Engineer: The target is the putative Se/S carrier protein-like domain-containing protein from Lactobacillaceae.

Target sequence: MHAEYGLVVFDSTHEAIKTETLAKNNHFHARLIGTPGKIVAGCGLSLRFEMDDTNQLKKLLDNNNVSYKGFYHALRDGIKSSYTVIK

Starting minibinder: SAEEERRRKRIKALVGWLKKRIKEAKSPKEVKEALETFKEAAGLKLKYTAKQVKELFKNKAGKGLLDDMIKAAQ

Predicted structure:
Amino acid sequence: MHAEYGLVVFDSTHEAIKTETLAKNNHFHARLIGTPGKIVAGCGLSLRFEMDDTNQLKKLLDNNNVSYKGFYHALRDGIKSSYTVIK
Amino acid sequence: SAEEERRRKRIKALVGWLKKRIKEAKSPKEVKEALETFKEAAGLKLKYTAKQVKELFKNKAGKGLLDDMIKAAQ
């Protein structure tokens, strides 16, 4: 079974929490999760979102001056997970 | 130390987020999801039962149950 989703990684817990609220208020299907251990990140929280929404979410965050470390593509293949940076 | 102060502030922010999520939850499932996210993000050995999840949902994290659970996990 394969699953794909997006992650936004943040420098701080405050930014992660703010971003979840912003995304939900703008009707994205998004929620915070613990940052996967394979991703080296500052605050330990990431926003999980639908891959198809990547460009729209990035625009929302940039328009609201959200500070984030990066966007990642997550692929789950059974018990294995992989993460790649979205440029 | 500065590191301990940063950890304390981070956990405090996460507790605030968790309490808000529990208050807004529309089902016990949403309470459980918030607890799992908090557990992972805070790096705590937070243990709970289905009964506790339902109680947190019913009371919207009031009456100190959540604070007691977090204290026990530290």

Analyst: Every structure and binding outcome here comes from computation rather than measurement.

Engineer: In the first round, is the L14Y variant a stronger or weaker binder than the starting design?

Analyst: Weaker, by prediction. A leucine in the binder's first helix becomes a larger, more polar tyrosine. Neither version has a reliable placement on the target, so contacts can't explain the drop. The starting design remains the parent sequence, the best so far and the one the next round builds on.

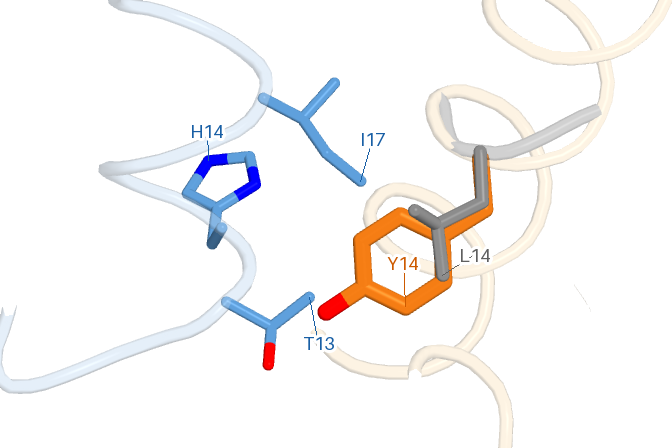
L14Y near target T13, H14 and I17, with the old binder laid onto the new pose, the old side chain in gray, the new one in orange and target residues in blue. The close-ups each come from a single predicted structure, whose polar contacts are dashed; only those that persist from model to model count as bonds in the text.

Engineer: What happens to binding if we go with R10L/A13L/K32R?

Analyst: It's predicted to improve greatly, and this becomes the parent sequence. The binder now takes a definite position, with L10 of its first helix against target T13, and L13 against target T13, H14 and I17. Binder R32, in the second helix, makes no lasting contact. Leucines plausibly cover this patch of target helix better than a charged arginine and a small alanine, though no substitution is tested alone.

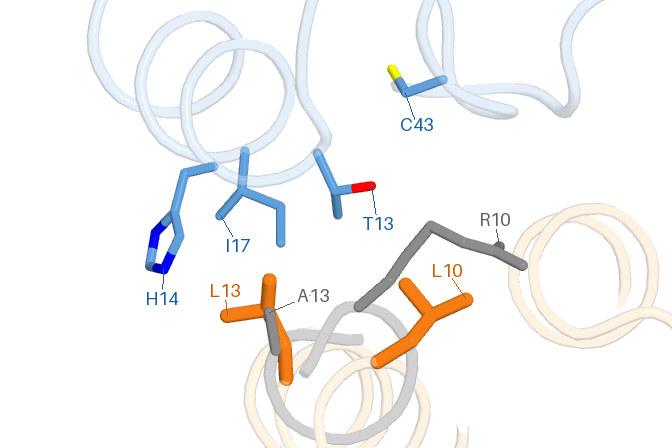
A13L and R10L, with target T13, H14, I17 and C43.

Engineer: True or false: R21F would boost the binder's affinity for the target.

Analyst: False; predicted affinity falls sharply, so the arginine stays. From the first helix, R21 forms a salt bridge with target E20 and lies against target K24, despite their like charges. With phenylalanine, no dependable complex emerges. Pairing with E20 seems to be worth more than relieving any repulsion from K24.

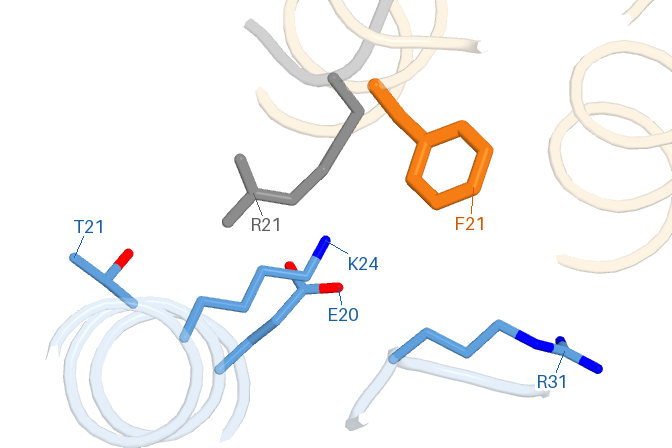
R21F, with target E20, T21, K24 and R31.

Engineer: What happens to binding of the target when the binder carries W17L?

Analyst: It's expected to deteriorate badly, and we keep W17. This first-helix tryptophan rests on target I17 and L32 and hydrogen-bonds to target E20. The leucine variant finds no clear position. Leucine is hydrophobic too, but it lacks both the broad ring and the NH donor, which may be why it falls short.

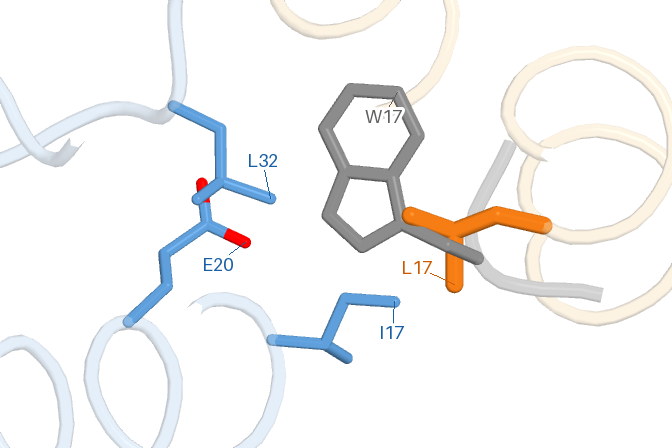
W17L, with target I17, E20 and L32.

Engineer: Is the E3K/K45P variant stronger or weaker than the parent sequence?

Analyst: Stronger, as modelled, and both substitutions carry forward. Binder position 3 is in the first helix and 45 is in a loop. Neither holds a target contact before or after, so contacts don't explain the gain. Proline might stiffen the loop, or the redistributed charge might help, but the two can't be separated here.

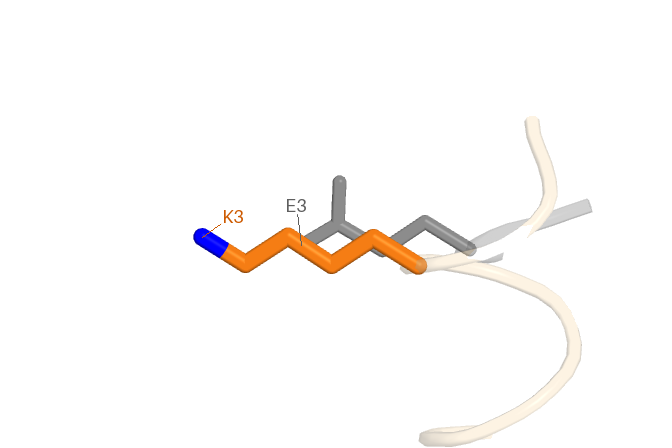
E3K, with no target residue close enough to draw.

Engineer: What happens if we go with A41H?

Analyst: Predicted binding gets much weaker, so the parent sequence stands. A41, in the binder's second helix, sits against target L45, and with histidine the binder no longer docks convincingly. A methyl group suits a close approach to leucine, whereas a polar ring may simply not fit.

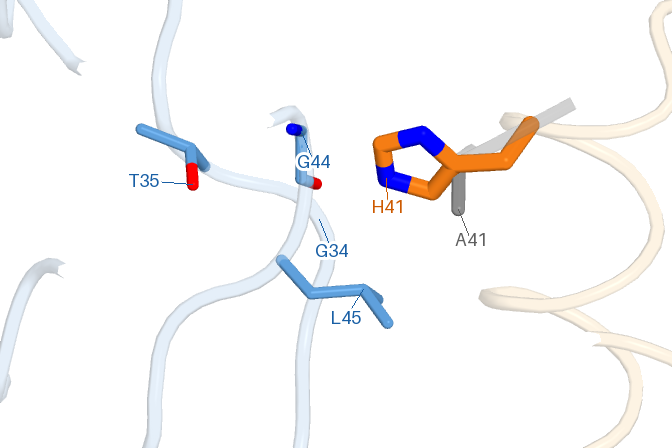
A41H laid onto the earlier design's pose, with target G34, T35, G44 and L45.

Engineer: True or false: W17Y/R32E would raise affinity.

Analyst: False; computed affinity drops steeply, and neither is kept. In the parent sequence, W17 touches target I17 and L32 and hydrogen-bonds to E20, while binder R32 has no steady partner on the target. The variant's placement is uncertain. Losing tryptophan is the natural suspect, but this round can't distinguish that from the charge reversal.

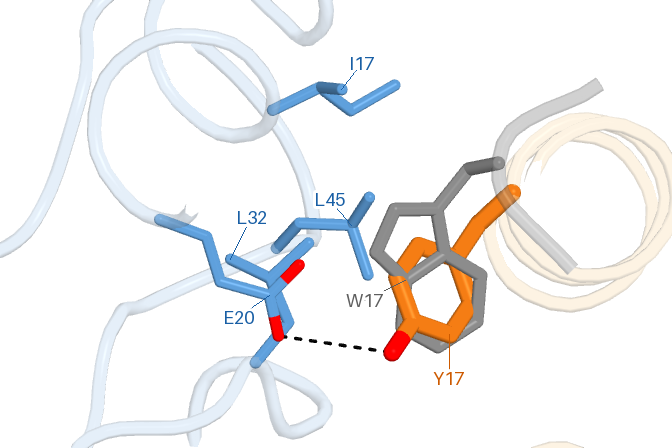
W17Y, with target I17, E20, L32 and L45.

Engineer: What happens to binding when the binder carries L10H/L14Q/E40D?

Analyst: It's predicted to deteriorate severely, so all three are dropped. Beforehand, binder L10 lies on target T13, L14 grazes target T13 and L45, and E40 in the second helix rests against target G34 and hydrogen-bonds to its backbone. Afterwards there is no trustworthy arrangement. Two leucines turn polar and the acid gets shorter, and any of these could contribute.

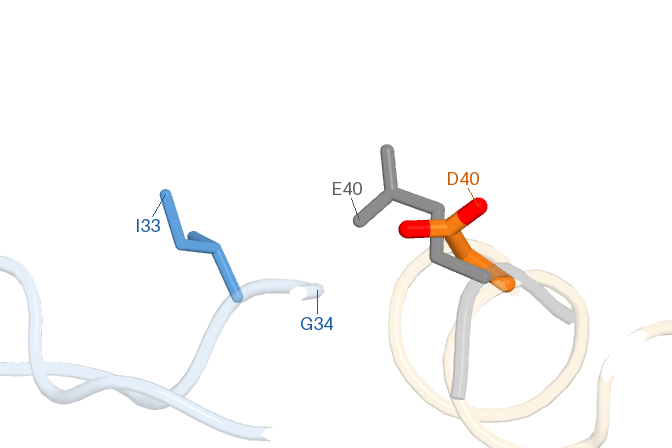
E40D, with the variant laid onto the earlier design's pose beside target I33 and G34.

Engineer: Is W17Y alone stronger or weaker than the parent sequence?

Analyst: Far weaker, by prediction, so tyrosine is costly even without R32E, and W17 stays. The parent's packing with target I17 and L32 and its hydrogen bond to E20 give way to an unsettled complex. Tyrosine is aromatic and can donate a hydrogen bond, which suggests that tryptophan's particular size and geometry matter.

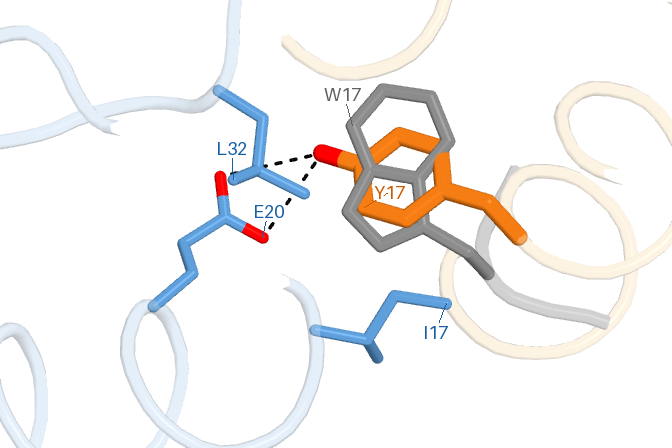
W17Y, with target I17, E20 and L32.

Engineer: What happens if we go with L10V/L14A/E33Q?

Analyst: Modelled binding gets much weaker, and the parent sequence is unchanged. V10 only brushes target T13, where leucine packed against it. A14 trades light contact with target T13 and L45 for light contact with I17. In the second helix, E33 had a salt bridge to target R31, which neutral Q33 hardly reaches. Binder E40 also loses its hydrogen bond to target G34, and binder R21's charge is no longer close to target K24. Thinner packing and lost polar bonds probably share the blame.

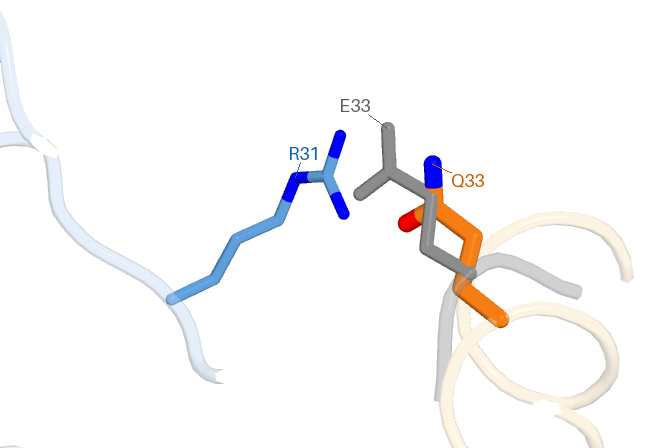
E33Q, with target R31.

Engineer: True or false: L14K/E40P would boost affinity.

Analyst: False; expected affinity goes far down, with no credible docking, and we keep neither. Lysine puts a charge where L14 skimmed target T13 and the hydrophobic L45. Proline can't make E40's hydrogen bond to the target G34 backbone and may distort the second helix. Either could be enough.

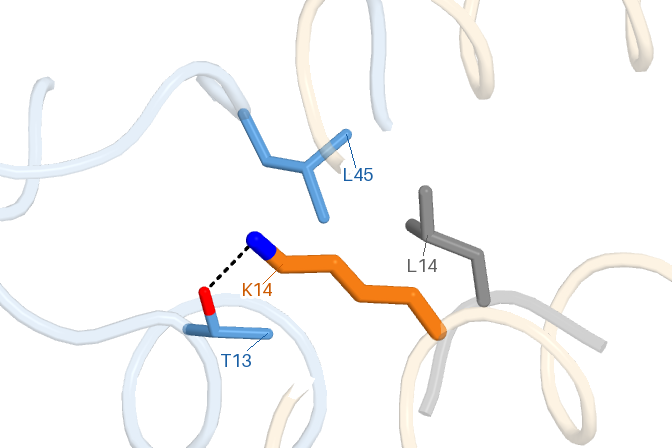
L14K, with target T13 and L45.

Engineer: What happens to binding when the binder carries just L14V?

Analyst: It's predicted to deteriorate sharply, so L14 remains. Leucine makes only glancing contact with target T13 and L45, yet the valine variant has no settled position. Such light contacts don't explain so large a loss. Valine is shorter and less favorable in helices, so the binder's own structure may be involved.

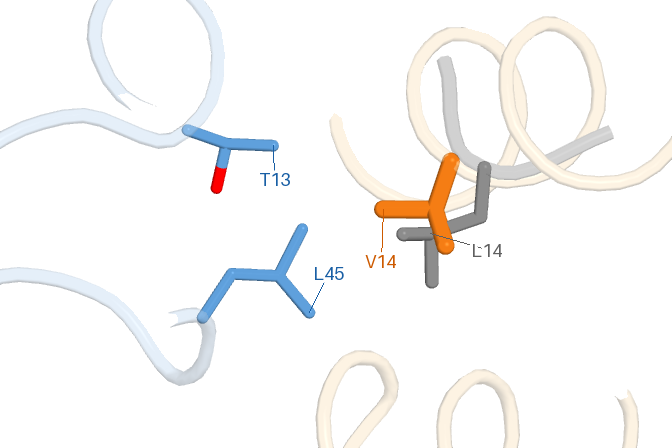
L14V, with target T13 and L45.

Engineer: Is W17Y/E33D/E40T a stronger or weaker binder than the parent sequence?

Analyst: Much weaker, as computed, and it's set aside. Here Y17 does lie against target I17, E20 and L32 and keeps the hydrogen bond to E20. But D33 loses the salt bridge with target R31, and T40 touches target G34 without bonding to its backbone. Elsewhere, binder T37 loses its hydrogen bond to the target L32 backbone and R21 parts from target K24, although L14 gains packing with target T13. Shorter side chains may loosen the second helix's hold, but W17Y is already costly alone, so their share is unclear.

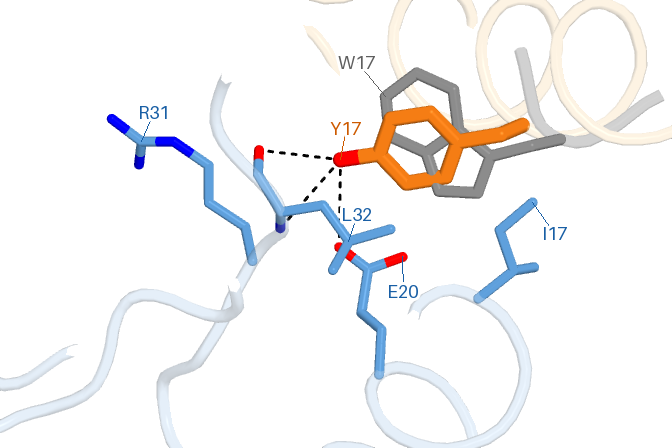
W17Y, with target I17, E20, R31 and L32.

Engineer: What happens if we go with L13F?

Analyst: Predicted binding gets far weaker, so we keep the leucine. In the current parent sequence L13 leans on target T13, while the phenylalanine variant can't be placed reliably. Being hydrophobic apparently isn't sufficient, and a rigid ring may be too bulky against the target helix.

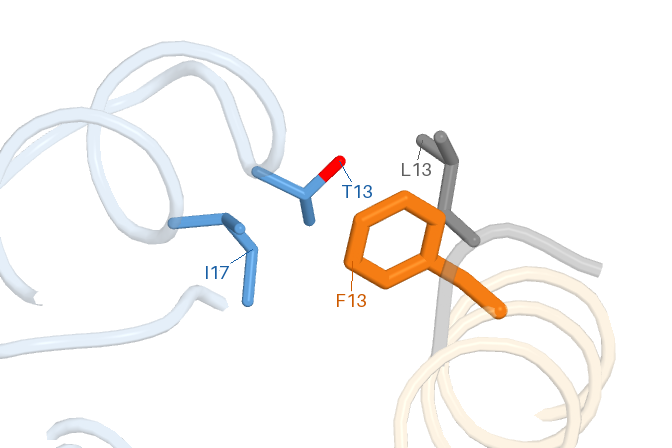
L13F, with target T13 and I17.

Engineer: True or false: K20A/E33L/A41S would increase affinity.

Analyst: False; modelled affinity falls a long way, the binding position becomes uncertain, and none is retained. K20, in the first helix, only grazed target T21. Leucine can't replace E33's salt bridge to target R31, and serine brings a hydroxyl to where A41 met the nonpolar target L45. Those last two look the likelier causes, though neither is isolated.

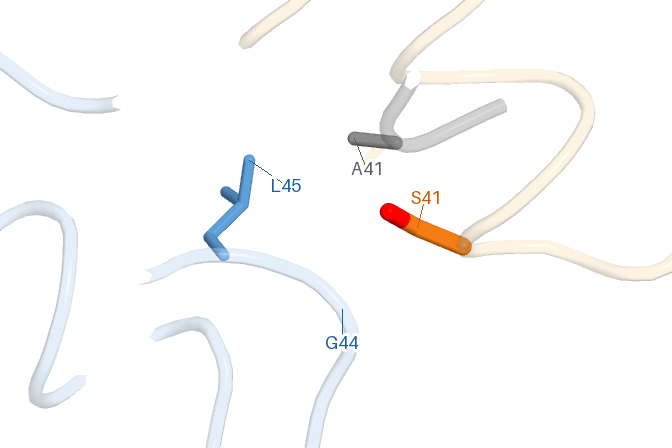
A41S, with target G44 and L45.

Engineer: What happens to binding when the binder carries L13G?

Analyst: It's expected to deteriorate greatly, and L13 stays. Glycine removes the side chain that met target T13 and tends to destabilize helices, and no well-defined complex remains. Together with the phenylalanine result, this suggests that the position needs a medium-sized side chain that favors a helix.

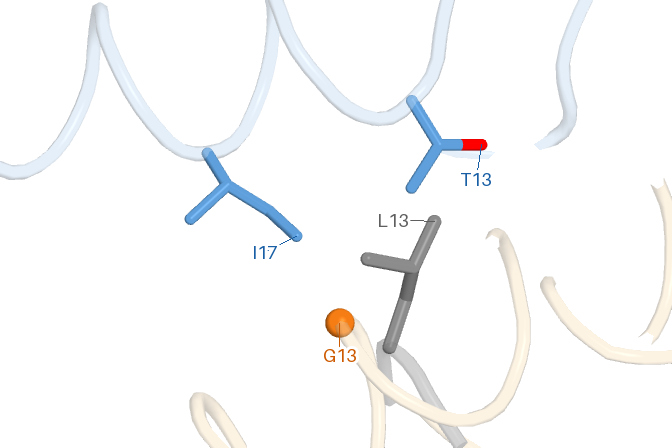
L13G, with target T13 and I17.

Engineer: Is T37D stronger or weaker than the parent sequence?

Analyst: Far weaker in the predictions, so it isn't adopted. From the second helix, T37 hydrogen-bonds to the backbone of target L32 and nestles against L32 and I33 in a target strand. The aspartate variant has no convincing placement. Threonine offers a hydroxyl donor and a methyl group, while aspartate has neither and would probably bury a charge against that strand.

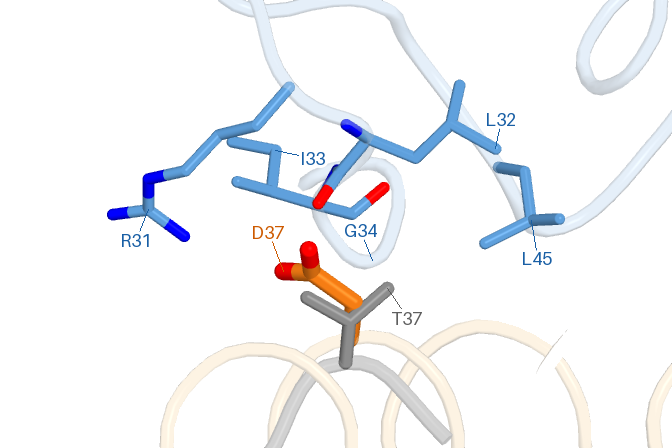
T37D laid onto the earlier design's pose, with target R31, L32, I33, G34 and L45.

Engineer: What happens if we go with L13E/W17Y/K20Q?

Analyst: Computed binding gets much weaker, with no clear docking, and the parent sequence holds. All three alter the first helix, where L13 met target T13, W17 engaged target I17, L32 and E20, and K20 brushed target T21. W17Y alone could account for the result, so we learn little about the charge at 13 or the glutamine at 20.

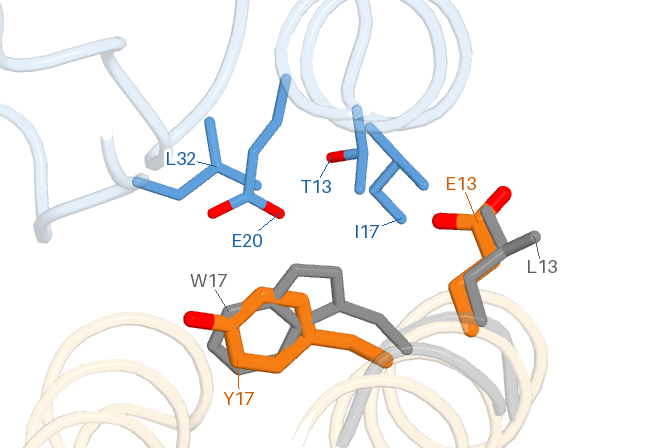
W17Y and L13E, with the variant laid onto the earlier design's pose beside target T13, I17, E20 and L32.

Engineer: True or false: V15T would boost the binder's affinity.

Analyst: True, predicted affinity rises greatly, and this becomes the parent sequence. Position 15 is in the first helix, and neither valine nor threonine keeps a contact with the target, so its own contacts offer no explanation. Swapping a methyl for a hydroxyl at nearly the same size might change how the helix sits within the binder, but that is conjecture.

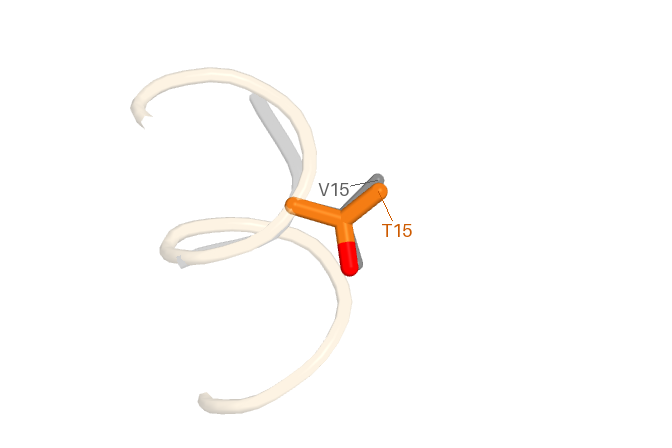
V15T, with no target residue close enough to draw.

Engineer: Which design is best overall?

Analyst: The one carrying E3K/R10L/A13L/V15T/K32R/K45P. It has a confidently modelled interface and is predicted to bind far better than the start.

Final sequence: SAKEERRRKLIKLLTGWLKKRIKEAKSPKEVREALETFKEAAGLPLKYTAKQVKELFKNKAGKGLLDDMIKAAQ

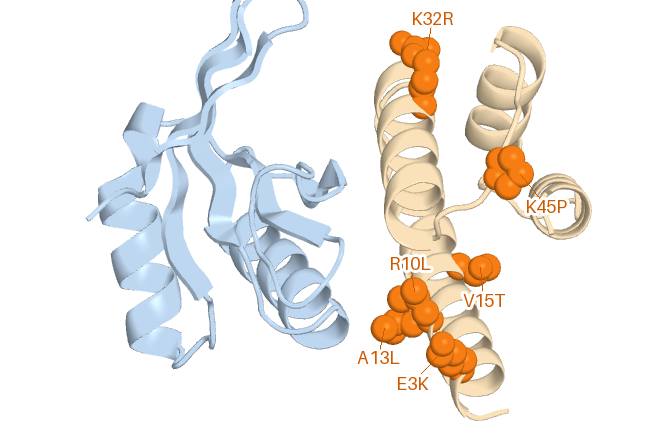
The whole final complex, with the target in pale blue, the binder in pale orange and side chains that differ from the start as orange spheres.

Engineer: So what does this target want from a binder?

Analyst: The predictions favor two helices that combine closely fitted hydrophobic packing with specific polar bonds. On the first, they favor leucines at 10, 13 and 14. In the final design L10 meets target T13, L13 meets target T13 and I17, and L14 meets target L45. Tryptophan at 17 spans target I17 and L32 and hydrogen-bonds to E20, while arginine at 21 forms a salt bridge with that same glutamate.

On the second helix, they favor glutamate at 33 to pair with target R31, threonine at 37 and glutamate at 40 to bond to the backbone of target L32 and G34, and a small alanine at 41 against target L45.

They argue against leucine or tyrosine at 17, phenylalanine or glycine at 13, valine or tyrosine at 14, phenylalanine at 21, aspartate at 37 and histidine at 41. Shortening or neutralizing the two glutamates also looks unfavorable, though that evidence comes only from combined substitutions. Once this interface is in place, the predictions favor preserving it, and the further gains come from positions with no steady target contact, through V15T and the E3K/K45P pair.